Scientist: The target is a bacterial MaoC-like protein, with this sequence: MTDRLDIETITVGQELSPINKYMTQEKINTYISAAEDYNPIHTDPEYAKNTAFKSTIAPGYQFIAYLSELMARDFGEKWITAGGMELRLIRPVFPKDTLSVGAKVVEKRKEGGNTFIKCDVWIKNQVGNDIVAGYTTVAC

The starting minibinder is: MELILRIDFKKKKASIRDAETGEILYEWDKKDEEYQKIIKPNVEGSDDTENAAKLFEELLKLLKR

Computed backbone of the complex, before any changes:
């Protein structure tokens, strides 16, 4: 992977390259079909408009996975085998939202034969409101 | 209500708790079918079905090793 970060040169305070995603009802429907998570809040507009959200919403797992995409891009297999996350889910994501996915290295230390990396991570919508905030860890 | 999602890929465990009370609402390990549904989107990360399917296939290979 030519875009993978070099663990030896990562520094505390380094921001990882952001990812931008545009959410659509079509993407939500595709996700629901693949995940077999048929909750009507995600796909049925008539059902959804009678909820507190007044609209369909994306499943949390769908947009949280964009954080995993960012981490897998930069840390590769170590993310999948030795990573972790703890995320506060703050706001729903609606169709036509634009999501900005970001991460910042806040800790780097040696841990036995591995390098421990902790990142603060976030997803924000098009107006700058937090959708998700929390942290990830990788034992590299 | 805000939720806290925790995933630990090495231990193959996941949980959801209520952020206000700290109560664990759900928890899963690698034996639970729901765990697979939780981690599938975390490795697919794609907004495209074809890319999502490819990434899910790669995840399954890694999880079975």
């Amino acid at each position: 992977m030519t875009d993978r970060l070099d663990i030896e040169t990562i520094t505390v305070g380094q921001e990882l390259s952001p990812i931008n995603k545009y959410m659509t009802q079509e993407k939500i429907n595709t996700y629901i079909s693949a995940a077999e998570d048929y909750n009507p809040i995600h796909t049925d507009p008539e059902y959804a408009k009678n909820t507190a959200f007044k609209s369909t919403i994306a499943p949390g797992y769908q947009f949280i996975a964009y954080l995993s995409e960012l981490m897998a891009r930069d840390f590769g297999e170590k993310w999948i085998t030795a990573g972790g996350m703890e995320l506060r889910l703050i706001r729903p994501v609606f169709p036509k939202d634009t999501l900005s996915v970001g991460a910042k290295v806040v800790e780097k230390r040696k841990e036995g034969g591995n390098t421990f990396i902790k990142c603060d991570v976030w997803i924000k919508n098009q107006v700058g409101n937090d959708i998700v905030a929390g942290y990830t860890t990788v034992a590299c | 209500m805000e939720l806290i999602l925790r995933i630990d890929f090495k231990k193959k465990k996941a949980s959801i708790r209520d952020a206000e009370t700290g109560e664990i609402l759900y928890e899963w390990d690698k034996k639970d079918e729901e765990y697979q549904k939780i981690i599938k989107p975390n490795v697919e990360g794609s907004d495209d079905t074809e890319n999502a399917a490819k990434l899910f296939e790669e995840l399954l290979k890694l999880l079975k090793r």

Colleague: All structures here, and all verdicts on whether binding rises, falls or holds, are computed rather than measured.

Scientist: The first candidate makes the binder swaps P41K and D47E. What happens?

Colleague: Predicted binding is much stronger, and this becomes the reference, the design that further swaps build on and are compared with. Binder D47 only grazes target K21 and K27. The longer E47 forms salt bridges with both and hydrogen bonds with target Y66 and E69. Binder K41 keeps proline's contact with target Y61 and adds a backbone hydrogen bond to Y31. Glutamate's reach plausibly helps, though either swap could contribute.

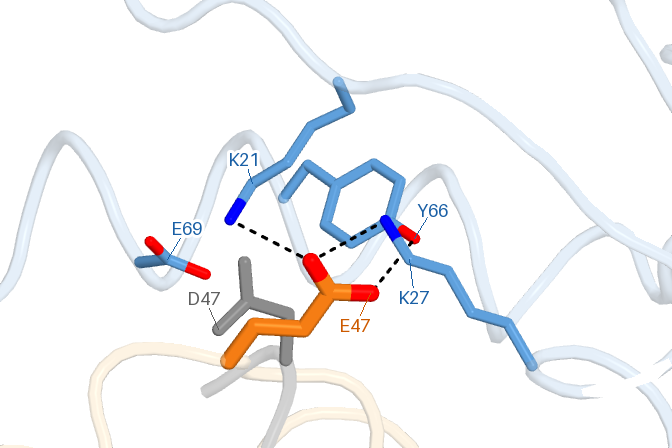
D47E near target K21, K27, Y66 and E69, with the old binder laid onto the new pose, the old side chain gray, the new one orange and target residues blue. Dashes in these pictures mark polar contacts in a single prediction; the description keeps to bonds found in a majority of the models.

Scientist: What about D48E with L62K?

Colleague: The pair is computed to be unfavorable, so the reference stands. Binder position 48 loses its contact with target E69, and position 62 its faint touch on target I80. The binder also shifts, and its E47 loses the hydrogen bond to target Y66, which may add to the cost.

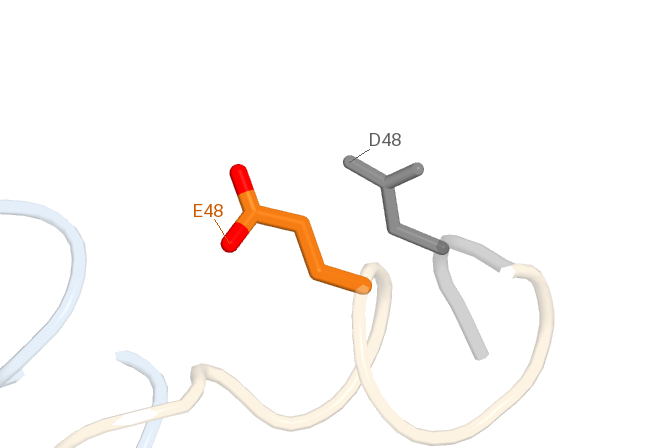
D48E, with the old binder laid onto the new pose.

Scientist: And E2R, I38N and E44M together?

Colleague: Predicted binding is much weaker. Binder R2 gives up glutamate's salt bridge with target R88, and binder R17 loses one with target E86. Binder M44 lies against target A34 and A35, while N38 still meets target Y61. A polar amide may suit that ring less than isoleucine does.

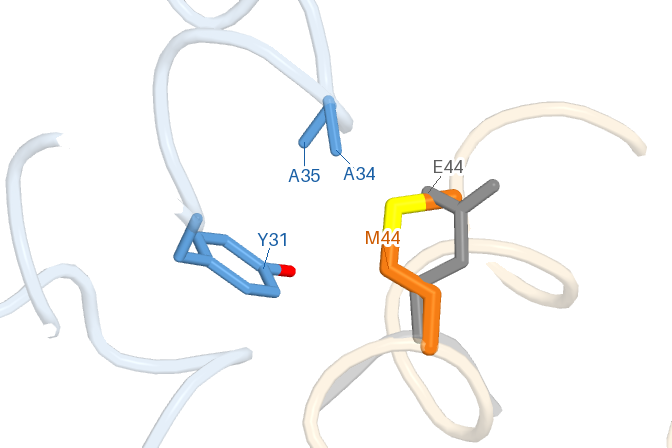
E44M beside target Y31, A34 and A35.

Scientist: Suppose E2R comes with N51R instead?

Colleague: Predicted binding is about the same, and neither swap is kept. The salt bridge with target R88 gives way to neighboring positive charges, while binder R51 settles against target A72 and R73. Those effects may cancel, or the bridge may matter little, which would point to I38N or E44M in the previous candidate.

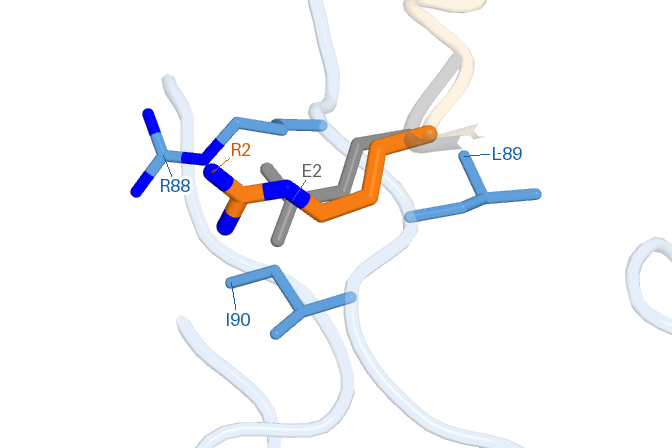
E2R near target R88, L89 and I90.

Scientist: How do R6K and E58L fare?

Colleague: They are computed to be favorable, and both enter the reference. On the binder's first strand, K6 keeps the salt bridge with target E86 but drops arginine's hydrogen bond to Y135. On its second helix, L58 rests against target E77 and I80, where glutamate had put two negative charges close together. Relieving that repulsion could help, but the swap isn't isolated.

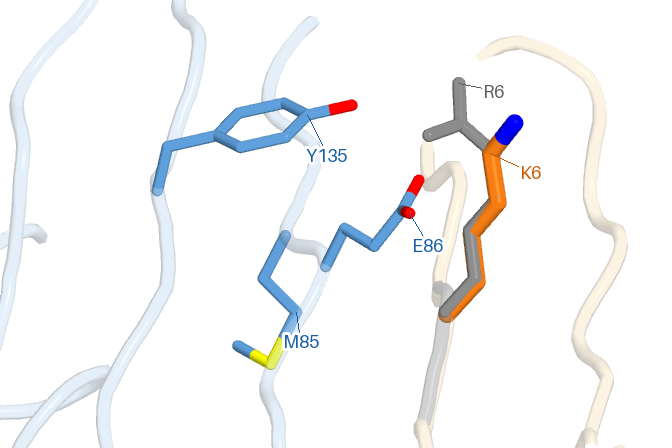
R6K with target M85, E86 and Y135.

Scientist: What comes of L5I, N42L and L55M?

Colleague: Stronger predicted binding, so all three carry forward. In the binder's first helix, position 42 trades a hydrogen bond to target S68 for nonpolar contact with I64 and A65, a patch that plausibly suits leucine. Binder I5 keeps its backbone pairing with target L87 and touches L89 instead of I64. Binder M55 stays on target I80. The swaps' shares can't be separated.

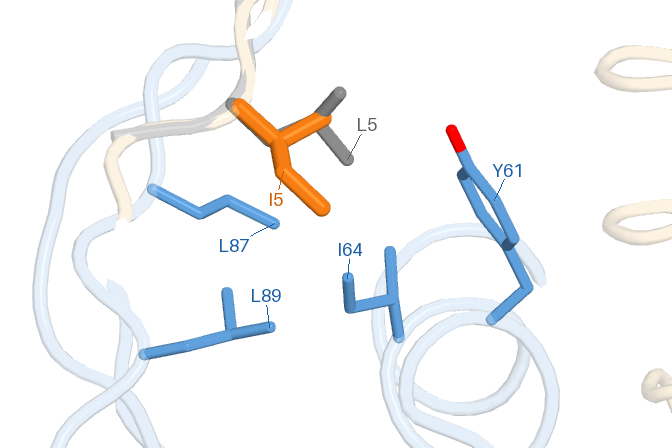
L5I among target Y61, I64, L87 and L89.

Scientist: Next is E2M with L42Y and D48F.

Colleague: That is computed to be very unfavorable, and the binder can't be placed reliably. The swaps remove binder E2's salt bridge with target R88 and put large rings where L42 meets target I64 and A65 and where D48 meets target E69. Crowding is possible, but there are no trustworthy new contacts to show it.

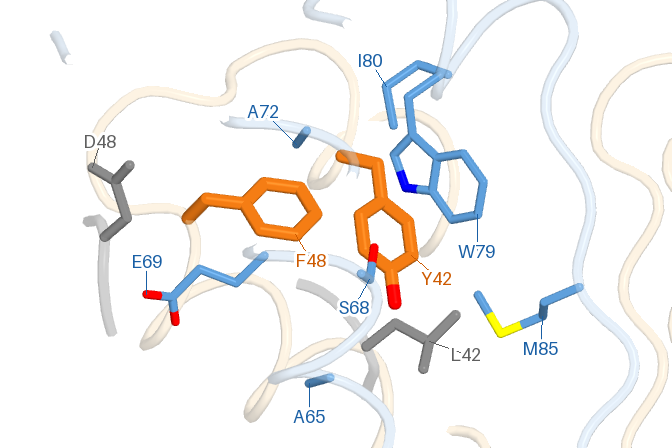
L42Y and D48F laid onto the earlier design's pose, near target A65, S68, E69, A72 and M85.

Scientist: What do I7Q, F9W and E50K do?

Colleague: They make predicted binding far weaker, again with no dependable pose. In the reference, binder I7 lies on target M85, and binder F9 nestles among target W79, I80, G83 and M85. Added polarity or bulk might disrupt that largely nonpolar cluster. Binder E50 has no lasting target contact to lose.

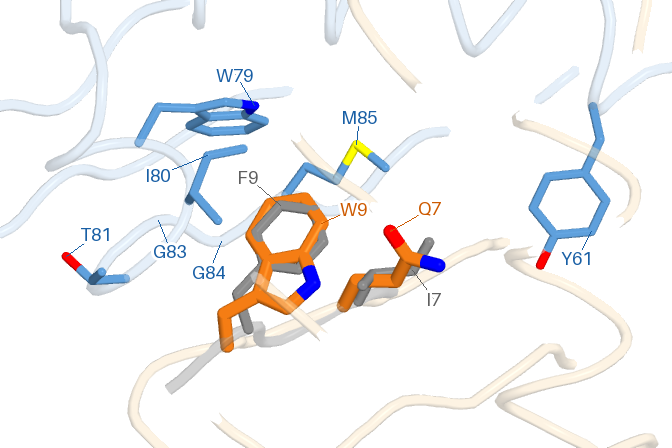
F9W and I7Q with target Y61, W79, I80, G83 and M85.

Scientist: And F9M, K40I and N51S?

Colleague: Predicted binding hardly changes, and the reference stays. Binder M9 retains most of phenylalanine's contacts, suggesting that a flexible hydrophobic residue can substitute. Binder I40 loses lysine's hydrogen bond to target A34 and salt bridge with E36, with no evident net cost. Binder position 51 only skims the target either way.

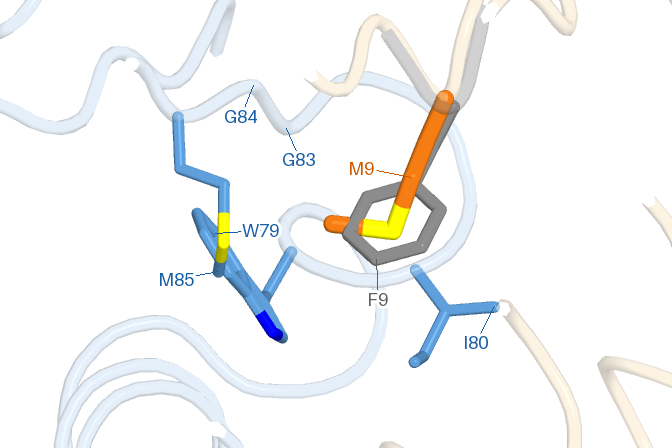
F9M beside target W79, I80, G83 and M85.

Scientist: What if I16M accompanies L58E, restoring that glutamate?

Colleague: The pair is computed to be roughly neutral and isn't adopted. Either residue at binder position 16 just brushes target Y61, while E58 loses most of leucine's contact with target E77, I80 and T81. That casts doubt on L58 as the main source of the earlier gain.

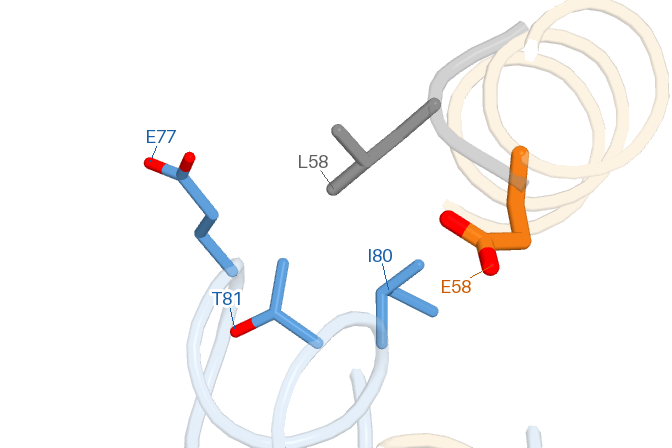
L58E near target E77, I80 and T81.

Scientist: How about K6V and S46P?

Colleague: Predicted binding is weaker. Binder V6 still touches target E86 but can't form a salt bridge. Binder P46 leans on target E69, and binder K40 loses its bridge to target E36. Lost charge pairing or a stiffer loop could be responsible.

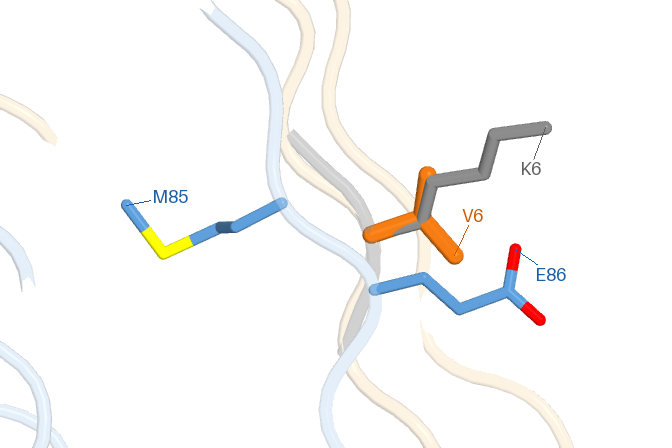
K6V with target M85 and E86.

Scientist: What is the verdict on K10E and L59W?

Colleague: Predicted binding is stronger, making this the new reference. Binder position 10 still only grazes target T81, A82 and G83, and binder W59 sits on target I80 as leucine did. The contacts don't explain the gain.

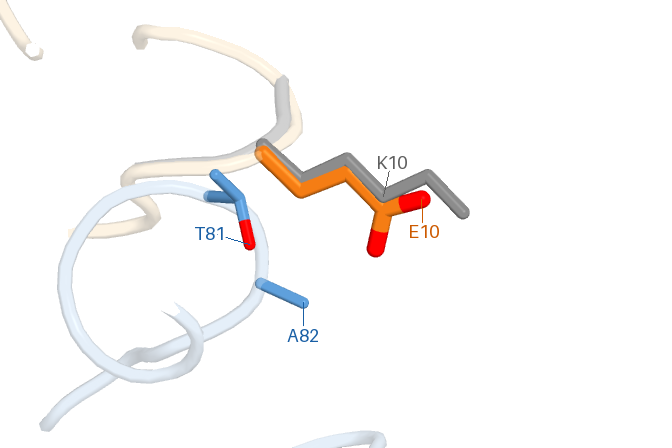
K10E near target T81 and A82.

Scientist: Then L42M with D48V?

Colleague: That candidate is computed to be strongly unfavorable. Binder M42 keeps contact with target A65 and M85 but loses I64, and binder V48 no longer holds against target E69. Leucine's branched shape may fit better, the loop may need its aspartate, or both.

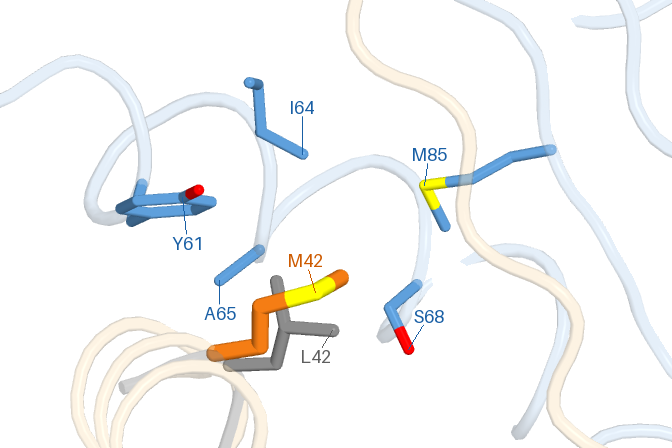
L42M among target Y61, I64, A65, S68 and M85.

Scientist: Where do F9T and E44R lead?

Colleague: To weaker predicted binding. Binder T9 adds hydrogen bonds to the target backbone but loses the ring's packing against target W79. Binder R44 only brushes target Y31, whereas glutamate lay against Y31, A34 and A35. The new hydrogen bonds apparently don't repay the lost packing.

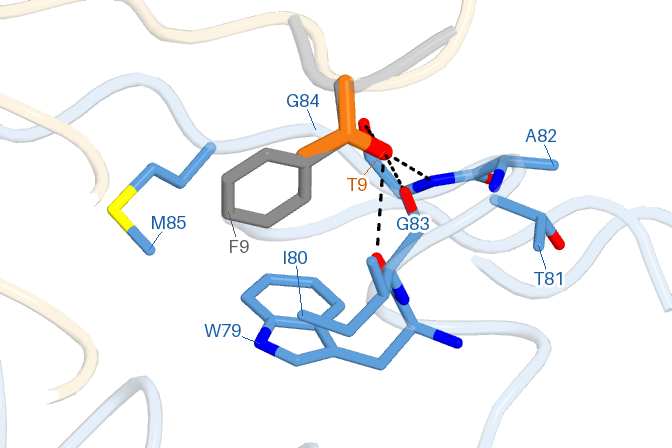
F9T with target W79, I80, A82 and G83.

Scientist: Consider F9E, I16A and E47D.

Colleague: Predicted binding falls sharply, and no reliable pose emerges. Binder F9E puts a charge where a ring met target W79 and I80, and E47D shortens the side chain that reached target K21 and K27. Both are plausible costs. Binder I16 scarcely meets the target, though shrinking it might affect the binder's fold.

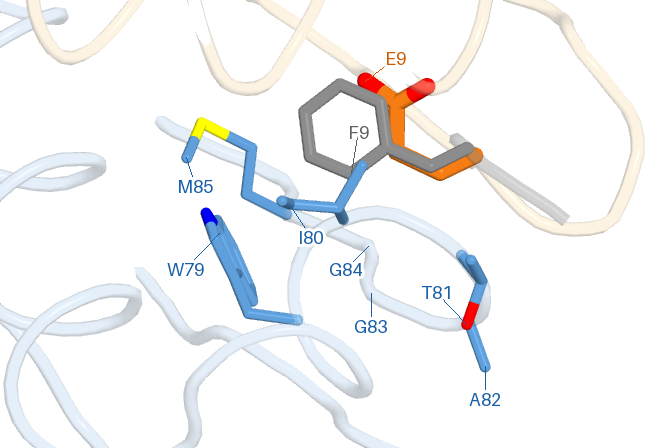
F9E near target W79, I80, G83 and M85.

Scientist: What about L3Y, I5V and L42K?

Colleague: Together they are computed to be highly unfavorable. Binder Y3 and V5 preserve the backbone hydrogen bonds to target L89 and L87. But binder K42 loses leucine's hold on target I64, A65 and M85, and the binder moves. The cost of burying a charge in that patch is a likely factor.

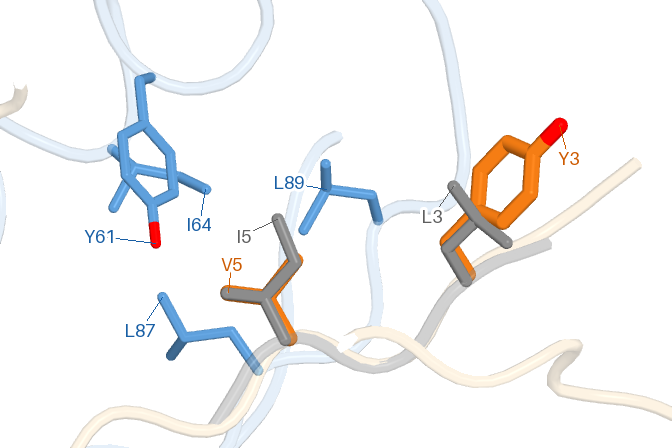
I5V and L3Y beside target Y61, I64, L87 and L89.

Scientist: And L3G paired with E47S?

Colleague: Predicted binding is far weaker. Binder G3 still pairs with the backbone of target L89, but the short, neutral S47 loses the whole network with target K21, K27, Y66 and E69. That supports a role for glutamate's length and charge, although glycine may also loosen the strand.

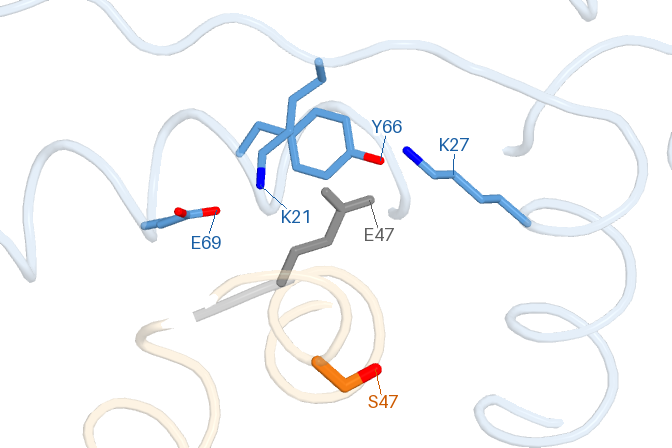
E47S with target K21, K27, Y66 and E69.

Scientist: How does L42F with N51W compare?

Colleague: It is computed to be very unfavorable. Binder F42 keeps leucine's partners and adds target S68, while binder W51 reaches target A72 and I80. Binder M55 loses contact with target G76 and E77. The large rings may disturb the fit, but the contacts alone don't explain so large a drop.

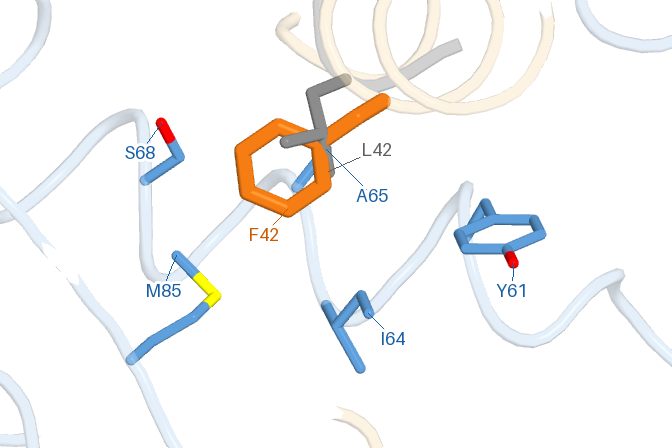
L42F among target Y61, I64, A65, S68 and M85.

Scientist: What happens with K61E and L62N?

Colleague: Predicted binding is essentially unchanged, so the reference stays. Binder position 61 has no persistent target contact with either charge, and binder N62 touches target T81 as leucine does. This end of the helix seems to tolerate these swaps.

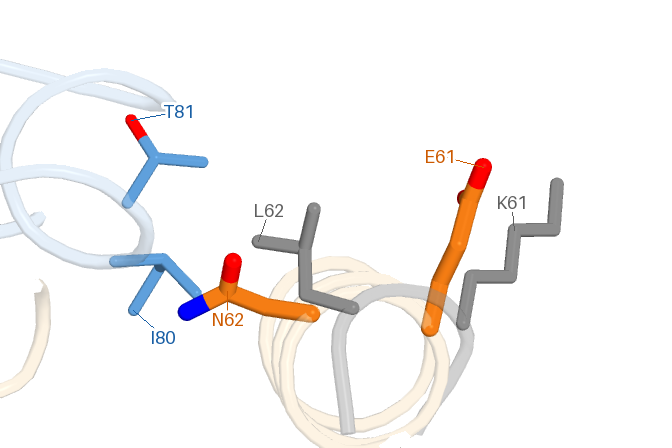
L62N and K61E near target I80 and T81.

Scientist: Which design comes out best overall?

Colleague: The one carrying L5I, R6K, K10E, P41K, N42L, D47E, L55M, E58L and L59W. Its predicted binding is much stronger than the starting design's, and its interface is modelled with confidence.

Its sequence is: MELIIKIDFEKKKASIRDAETGEILYEWDKKDEEYQKIIKKLVEGSEDTENAAKMFELWLKLLKR

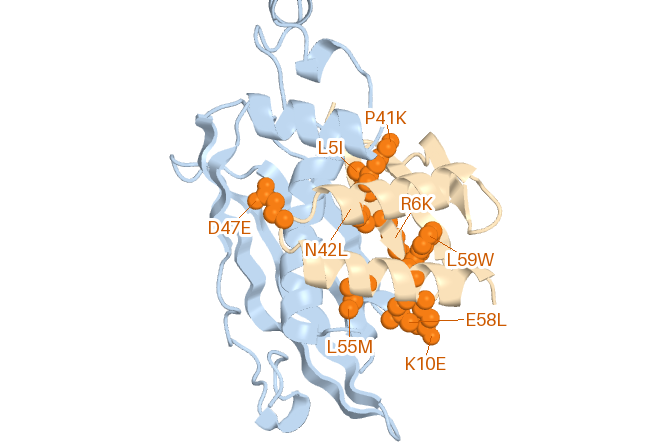
The whole final complex, with the target pale blue, the binder pale orange and side chains that differ from the start as orange spheres.

Scientist: So what does this target want from a binder?

Colleague: The predictions favor a strand whose positions 3, 5 and 7 pair with the backbone of target L89, L87 and M85, with nonpolar side chains there and a positive residue at 6 facing target E86. Binder position 9 suits phenylalanine, or perhaps methionine, against target W79 and I80. They also favor leucine at binder position 42 on target I64, A65 and M85, glutamate at 47 reaching target K21, K27 and Y66, and aspartate at 48 beside target E69. Around these, binder I38 and K41 cover target Y61, and hydrophobic residues at binder positions 55 and 59 cover target I80.

The predictions argue against shortening binder E47, replacing D48, removing the charge at 6, making position 9 polar, or putting a charge, a ring or even methionine at 42. Because the swaps come in groups, each preference is an inference, but extra contacts alone do not ensure stronger predicted binding.